# Fitting a nanobody to a putative pre-16S rRNA nuclease

A protein surface that mixes oily and charged side chains poses a chemical problem: a binder must shield the hydrocarbon from water without stranding the charges. The site here, on a putative bacterial pre-16S rRNA nuclease, is such a mixture, with leucine, methionine and proline along a strand and loop, and glutamates nearby.

The target sequence: MGRILGIDYGEKRVGIAITNPLNIPMPLETVSSDRIMHRIEELLNEYEIDLIVVGNPMEGKRREMVERFIEKLKSNVKVKVVEWDESFTSRRAEEVMRKMKKKPSKDRGAVDRIAASIILEEYLSSN

The starting nanobody, 121 residues long: QVQLVESGGGSVQAGGSLRLSCAASGVDNMLVVMGWFRQAPGKQREFVAAINVVGGKTYYADSVKGRFTITRDNAKNTMYLQMDSLKPEDTAVYYCNAFIWLPPGRIYAYWGQGTQVTVSS

Structure prediction before any mutation:
Amino acid sequence: MGRILGIDYGEKRVGIAITNPLNIPMPLETVSSDRIMHRIEELLNEYEIDLIVVGNPMEGKRREMVERFIEKLKSNVKVKVVEWDESFTSRRAEEVMRKMKKKPSKDRGAVDRIAASIILEEYLSSN
Amino acid sequence: QVQLVESGGGSVQAGGSLRLSCAASGVDNMLVVMGWFRQAPGKQREFVAAINVVGGKTYYADSVKGRFTITRDNAKNTMYLQMDSLKPEDTAVYYCNAFIWLPPGRIYAYWGQGTQVTVSS
């Protein structure tokens, strides 16, 4: 059974999540947006990936940017790429981090990769 | 040096209850998924329950839904499995499992040594 990638695409940073062998989403990493295509190629070579789920904000200013990323991704990879509505995922990611922030650690990209994990979790719960 | 320490296994009669614990150390807030698997004699290891540290969502095998409850204490990095209404079919070695995110972007799986649960008729 193959893995599923979740992508939270942003102007400067991209959050990545992946399913574990139990099909449970986990935050994986955050990369710069100019490196995302190369990183996805590396992940496709490292893992057996059956599907990439990309969060697509149905409202707001970055919808066109995300749609261009999705088009580029579909033309460059052989695995299936699907969109998922992520209109409130960033707020939910911030709520998750707030509940977890009893520790002194600092991680600027954590919101992004947690958002990607929430995108995957919502997708899998609906399908 | 990640370590998973299980406790709470033992013997009970059918209909009884047990509570398993799994304490994770050496994880420094990098823990992302914790769960339980079990292996009965002559059978393959099977999934029992899991909890996603991100958001706290729980997952259960169909065979234990409604009887087992997984919870987690974030402050202690400890996971619990409350097992109620136990059946002889629940007899197995129960293994704690954890997935831990480590830089640079690698996820590692760790396993405990297992704890025996025996349910008598």

All structures and binding outcomes here are computed, and none has been measured. Numbering runs sequentially along each chain, with no antibody scheme applied. Each candidate carries substitutions in the nanobody and is compared with the parent sequence, the best design up to that point.

## K57N and I107M

After K57N in CDR2 and I107M in CDR3, does the nanobody bind more or less avidly? Less avidly, the prediction says.

In the parent, Lys57 touches the target's Glu121 and hydrogen-bonds to its Ser125, while Ile107 rests on its Met26 and Leu28. The candidate has no reliable modelled position, so neither substitution can be singled out.

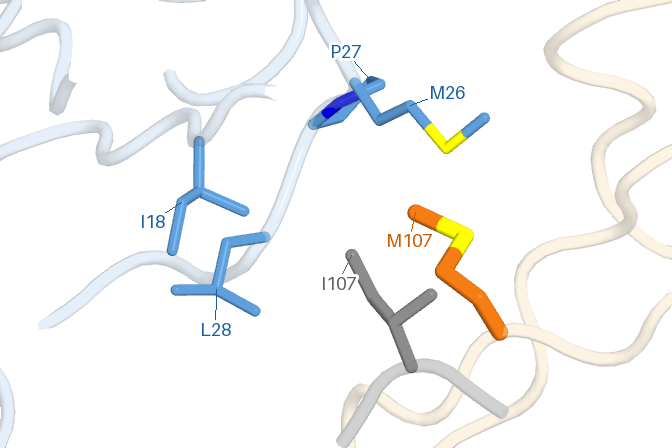
I107M near the target's Ile18, Met26, Pro27 and Leu28, with the old side chain gray, the new one orange and target residues blue. In every panel, a dashed line is a polar contact in that particular model; the description keeps to bonds found in a majority of the models.

## G105D

What is the consequence of G105D in CDR3? Reduced predicted binding.

Gly105 only grazes the target's Leu28 and Glu29. Aspartate may bring like charges together, though the modelled complex is too uncertain to confirm it.

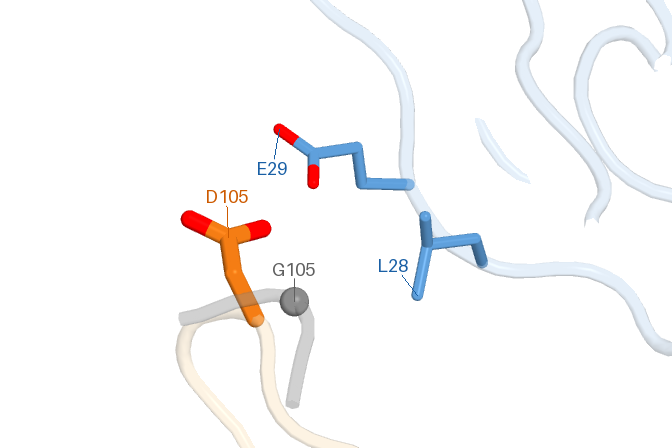
G105D beside the target's Leu28 and Glu29.

## G55L

In what direction, if any, does G55L in CDR2 move binding? Upward, by prediction.

Gly55 merely brushes the target's Val96, whereas leucine settles against its Ile118 and Glu121. The gain probably comes from covering nonpolar helix surface, which can include the hydrocarbon stem of a glutamate. G55L joins the parent sequence.

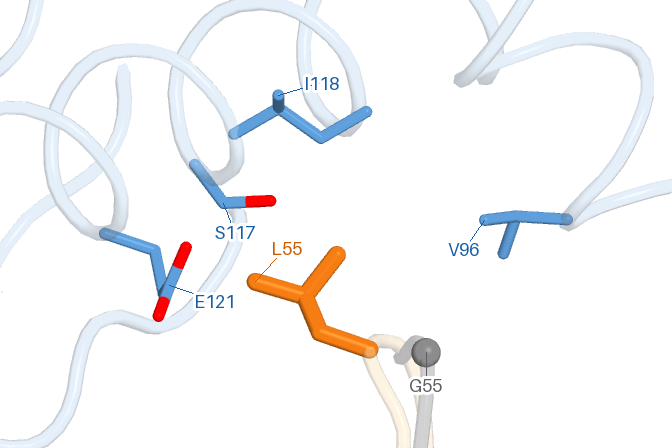
G55L with the target's Val96, Ser117, Ile118 and Glu121.

## L55N

What does L55N do to the strength of the complex? It is predicted to weaken it greatly.

Asparagine is roughly leucine's shape but polar, so it is probably a poor cover for the target's Ile118. No dependable structure emerges to test that idea, and Leu55 stays.

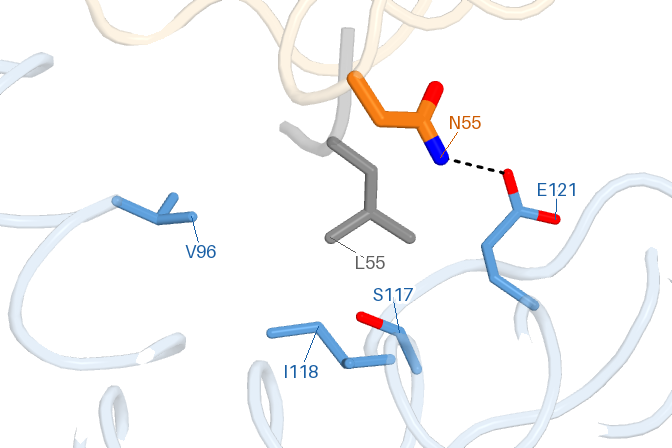
L55N with the target's Val96, Ser117, Ile118 and Glu121.

## K57L

Does K57L strengthen binding? No, predicted binding gets weaker.

In this parent, Lys57 forms a salt bridge with the target's Glu121 and a hydrogen bond with its Ser125. Leucine still leans on Glu121 but can make neither bond. The nanobody's Asn52 also trades its bond to the target's Pro25 backbone for one to Glu121. Lysine's charged tip seems worth keeping.

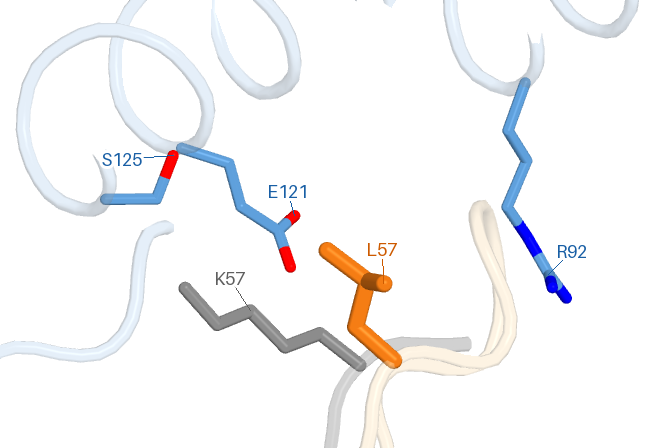
K57L near the target's Arg92, Glu121 and Ser125.

## W101L and G105P

With W101L and G105P together in CDR3, is binding more or less avid? Much more avid, according to the model.

Trp101 lies against the target's Leu28 and Arg113 and hydrogen-bonds to the Leu28 backbone. Leucine keeps only the packing on Leu28. Proline turns glycine's glancing touch into firm contact with the target's Glu29 and may stiffen the loop. Both substitutions enter the parent sequence, with the credit undivided.

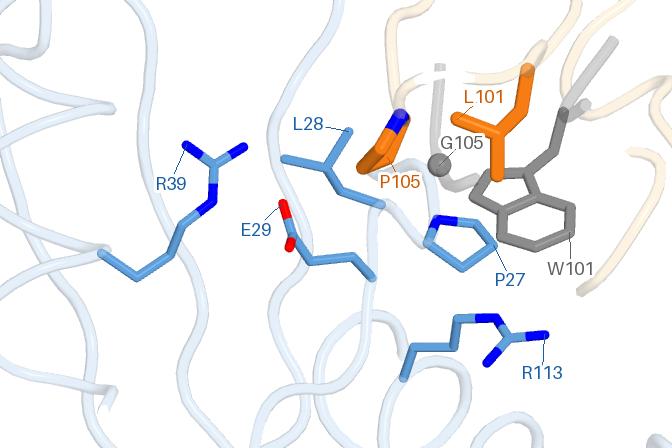
W101L and G105P with the target's Pro27, Leu28, Glu29, Arg39 and Arg113.

## V32L

How does V32L in CDR1 affect binding? Predicted binding is enhanced.

Both side chains sit on the target's Met26 and Pro27, and the nanobody's Leu101 actually loosens from the target's Leu28. The contacts alone do not explain the gain, although the longer leucine may fit more snugly. V32L is carried forward.

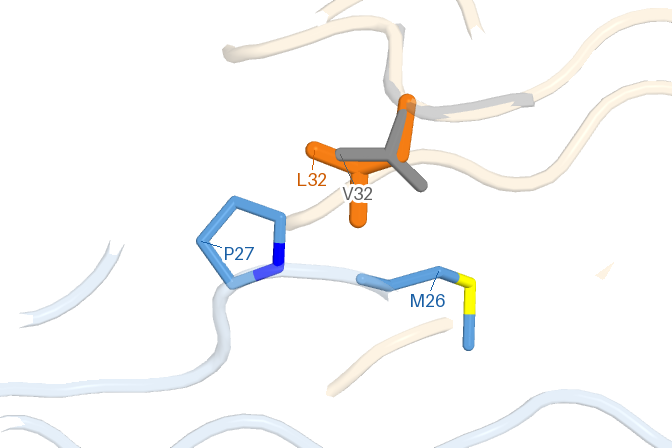
V32L against the target's Met26 and Pro27.

## L32S and P105G

Which way, if any, do L32S and P105G move binding? Sharply downward in the prediction.

Serine keeps the target's Met26 but loses its Pro27, and glycine only skims its Glu29. The salt bridge from the nanobody's Arg106 to the target's Glu46 also disappears. Either substitution could be responsible, and neither is kept.

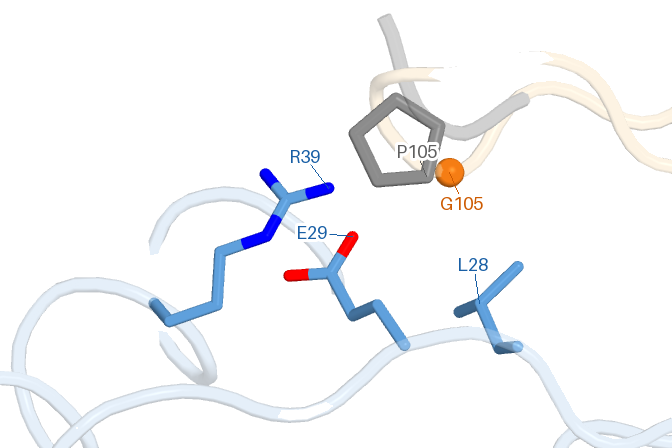
P105G near the target's Leu28, Glu29 and Arg39.

## L101T

What does L101T do to the complex? It weakens it, as modelled.

Leu101 now makes only light contact with the target's Pro27 and Leu28. Threonine hydrogen-bonds to the Pro27 backbone and packs against Leu28, while the nanobody's Ile107 loses its hold on Leu28. Other contacts appear too, so the decline has no clear explanation, but an added hydrogen bond is evidently no guarantee.

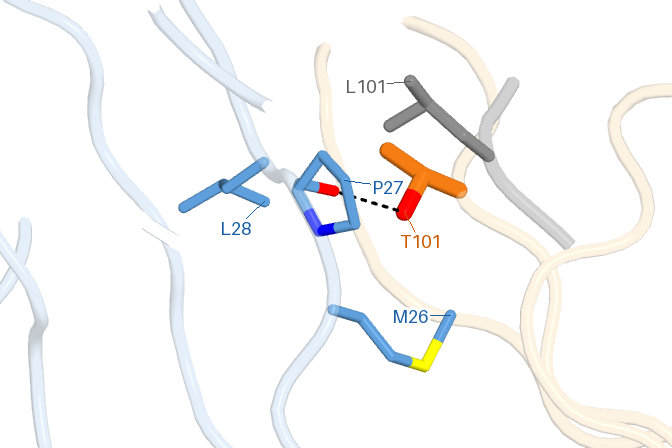
L101T with the target's Met26, Pro27 and Leu28.

## D28T and F99E

Do D28T in CDR1 and F99E in CDR3 strengthen binding? No, predicted binding stays about the same.

The nanobody's residue 28 has no lasting contact in either form. Phe99 covers the target's Asn20, Pro21 and Met26; glutamate gives up Pro21 but hydrogen-bonds to Asn20. The nanobody's Phe37 also leaves the target's Leu22. Gains and losses may cancel, and the parent sequence stands.

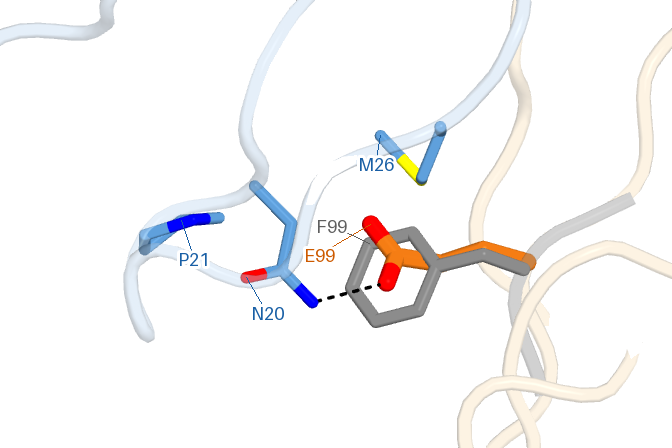
F99E with the target's Asn20, Pro21 and Met26.

## L55V

After L55V, does the nanobody bind more or less avidly? Less avidly, the calculation suggests.

Leu55 here rests on the target's Ser117, Ile118 and Glu121, while valine scarcely reaches that helix. Nonpolar character apparently needs enough length behind it.

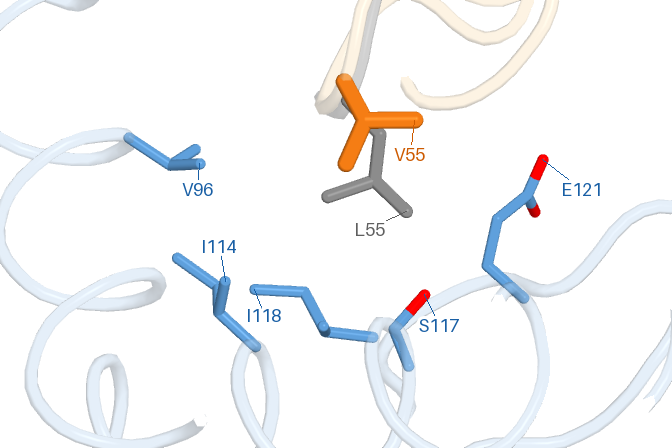
L55V near the target's Val96, Ile114, Ser117, Ile118 and Glu121.

## V54Y

What follows from V54Y in CDR2? A reduction in predicted binding.

Tyrosine retains valine's contacts with the target's Pro27 and Ile114 and extends to its Val96 and Met100. However, the nanobody's Asn52 stops packing against the target's Ile24. The ring may displace its own loop, offsetting the wider coverage.

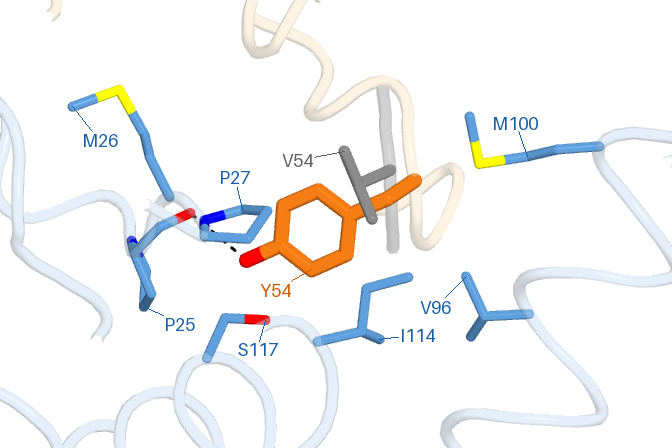
V54Y among the target's Pro27, Val96, Met100 and Ile114.

## L101Y

In what direction, if any, does L101Y shift binding? Far downward, by prediction.

Where leucine touches only lightly, tyrosine hydrogen-bonds to the backbone of the target's Leu28, as tryptophan does in the starting design. Meanwhile the nanobody's Pro105 comes off the target's Glu29. As with threonine, a backbone bond arrives and another CDR3 contact goes, suggesting that leucine lets the loop sit better.

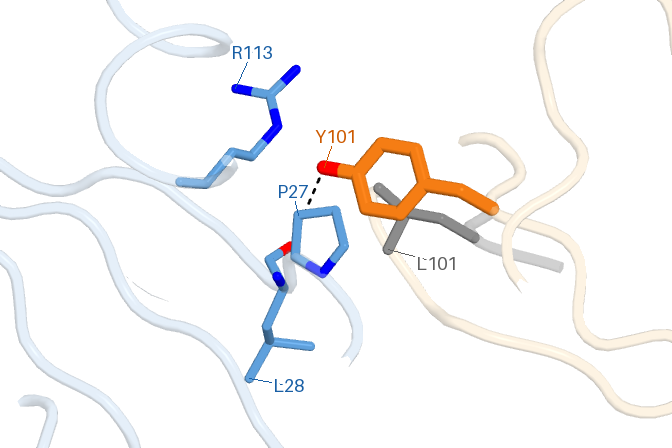
L101Y with the target's Pro27, Leu28 and Arg113.

## L32Y

What does L32Y do to the strength of the complex? The model has it weakening.

Tyrosine keeps leucine's partners, the target's Met26 and Pro27. Despite gains elsewhere, the nanobody's Val54 and Ile107 lose the target's Pro27 and Leu28 respectively, so the ring may be crowding its neighbors.

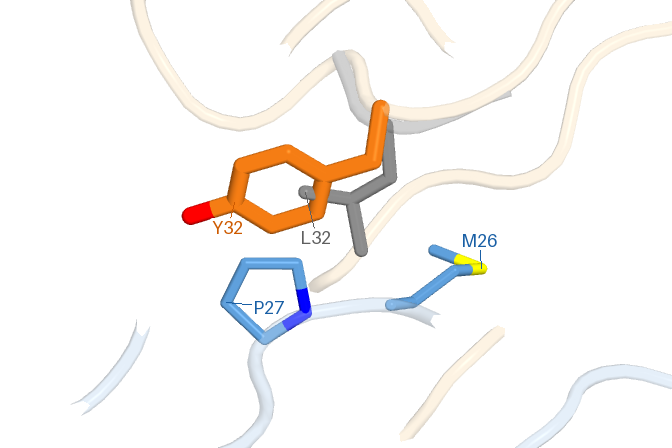
L32Y against the target's Met26 and Pro27.

## L55P and R106Q

Do L55P and R106Q strengthen binding? No, predicted binding gets much weaker.

Proline abandons leucine's patch on the target's Ser117, Ile118 and Glu121 and just grazes its Val96. In CDR3, neutral glutamine cannot replace arginine's salt bridge to the target's Glu46. Both losses plausibly hurt, in unknown proportions.

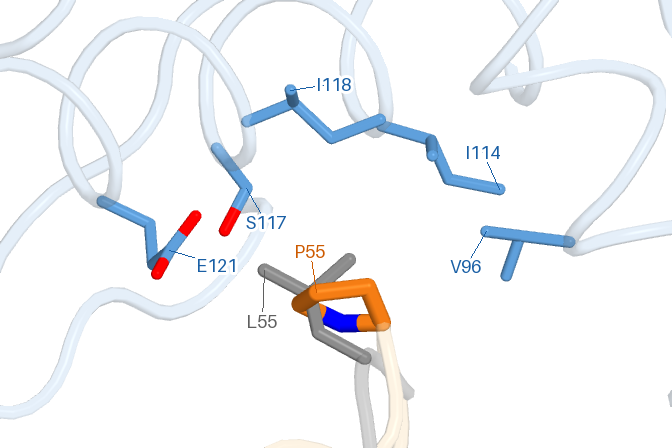
L55P near the target's Val96, Ser117, Ile118 and Glu121.

## K57Y and P105L

With K57Y and P105L, is binding more or less avid? Far less avid, as computed.

Tyrosine hydrogen-bonds to the target's Arg92 but forfeits lysine's bonds to its Glu121 and Ser125, and the nanobody's Leu55 slips off Glu121. Leu105 still touches the target's Glu29, without proline's rigidity. The result echoes K57L, though either substitution may contribute.

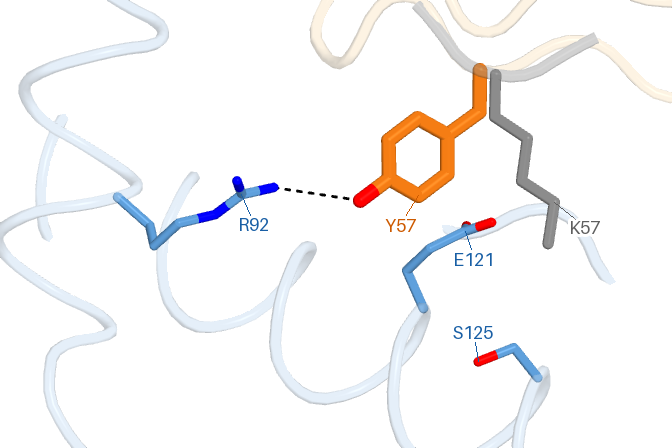
K57Y near the target's Arg92, Glu121 and Ser125.

## L32P

What is the binding consequence of L32P? A large predicted reduction.

Like serine, proline keeps the target's Met26 and loses its Pro27, and new contacts elsewhere fail to compensate. It is probably too short, and may also distort CDR1.

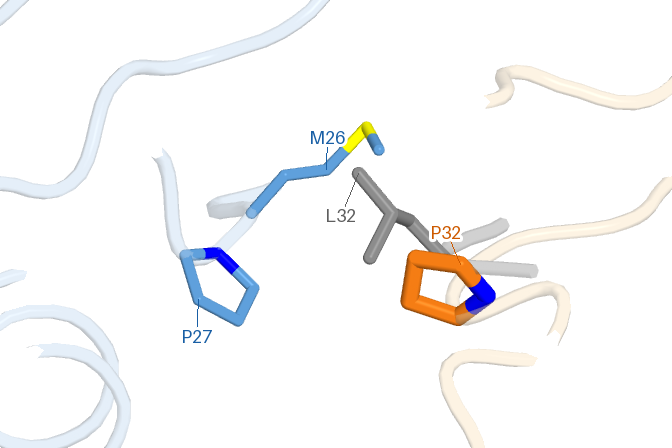
L32P beside the target's Met26 and Pro27.

## What this target wants from a binder

The best design carries V32L, G55L, W101L and G105P. It has a confidently modelled interface and is predicted to bind far better than the starting nanobody.

Its sequence: QVQLVESGGGSVQAGGSLRLSCAASGVDNMLLVMGWFRQAPGKQREFVAAINVVLGKTYYADSVKGRFTITRDNAKNTMYLQMDSLKPEDTAVYYCNAFILLPPPRIYAYWGQGTQVTVSS

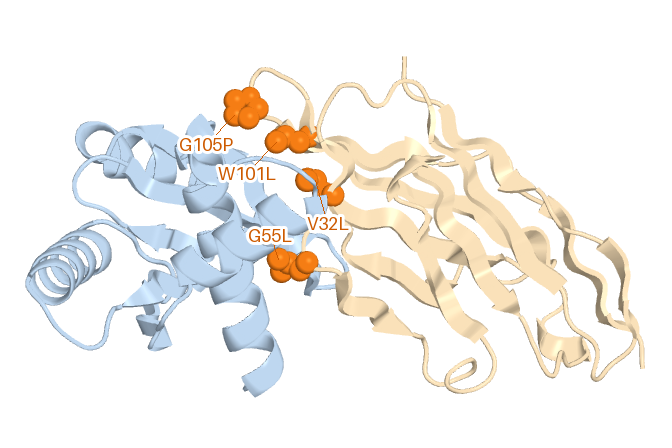
The whole final complex, with the target pale blue, the nanobody pale orange and the side chains that differ from the start as orange spheres.

The predictions favor nonpolar cover for the target's stretch from Pro21 to Leu28. The nanobody supplies it through Leu32, Val33, Val54, Tyr59, Phe99 and Ile107, with framework residues Phe37 and Phe47 on the target's Leu22. Size matters: leucine is preferred at nanobody positions 32 and 55, and valine over tyrosine at 54. Position 99 appears more tolerant, though it changes only in a pair.

Around that core, the models favor positive charges facing glutamates: the nanobody's Lys57 for the target's Glu121, and its Arg106 for the target's Glu46, although arginine's role is never isolated. In CDR3 they favor Leu101 together with Pro105.

The choices to avoid, on these predictions, are short or polar side chains at nanobody position 55, proline at 32, aspartate at 105, loss of the charge at 57, and tyrosine at 32, 54 or 101. An extra contact or hydrogen bond deserves caution whenever a neighboring contact is lost with it.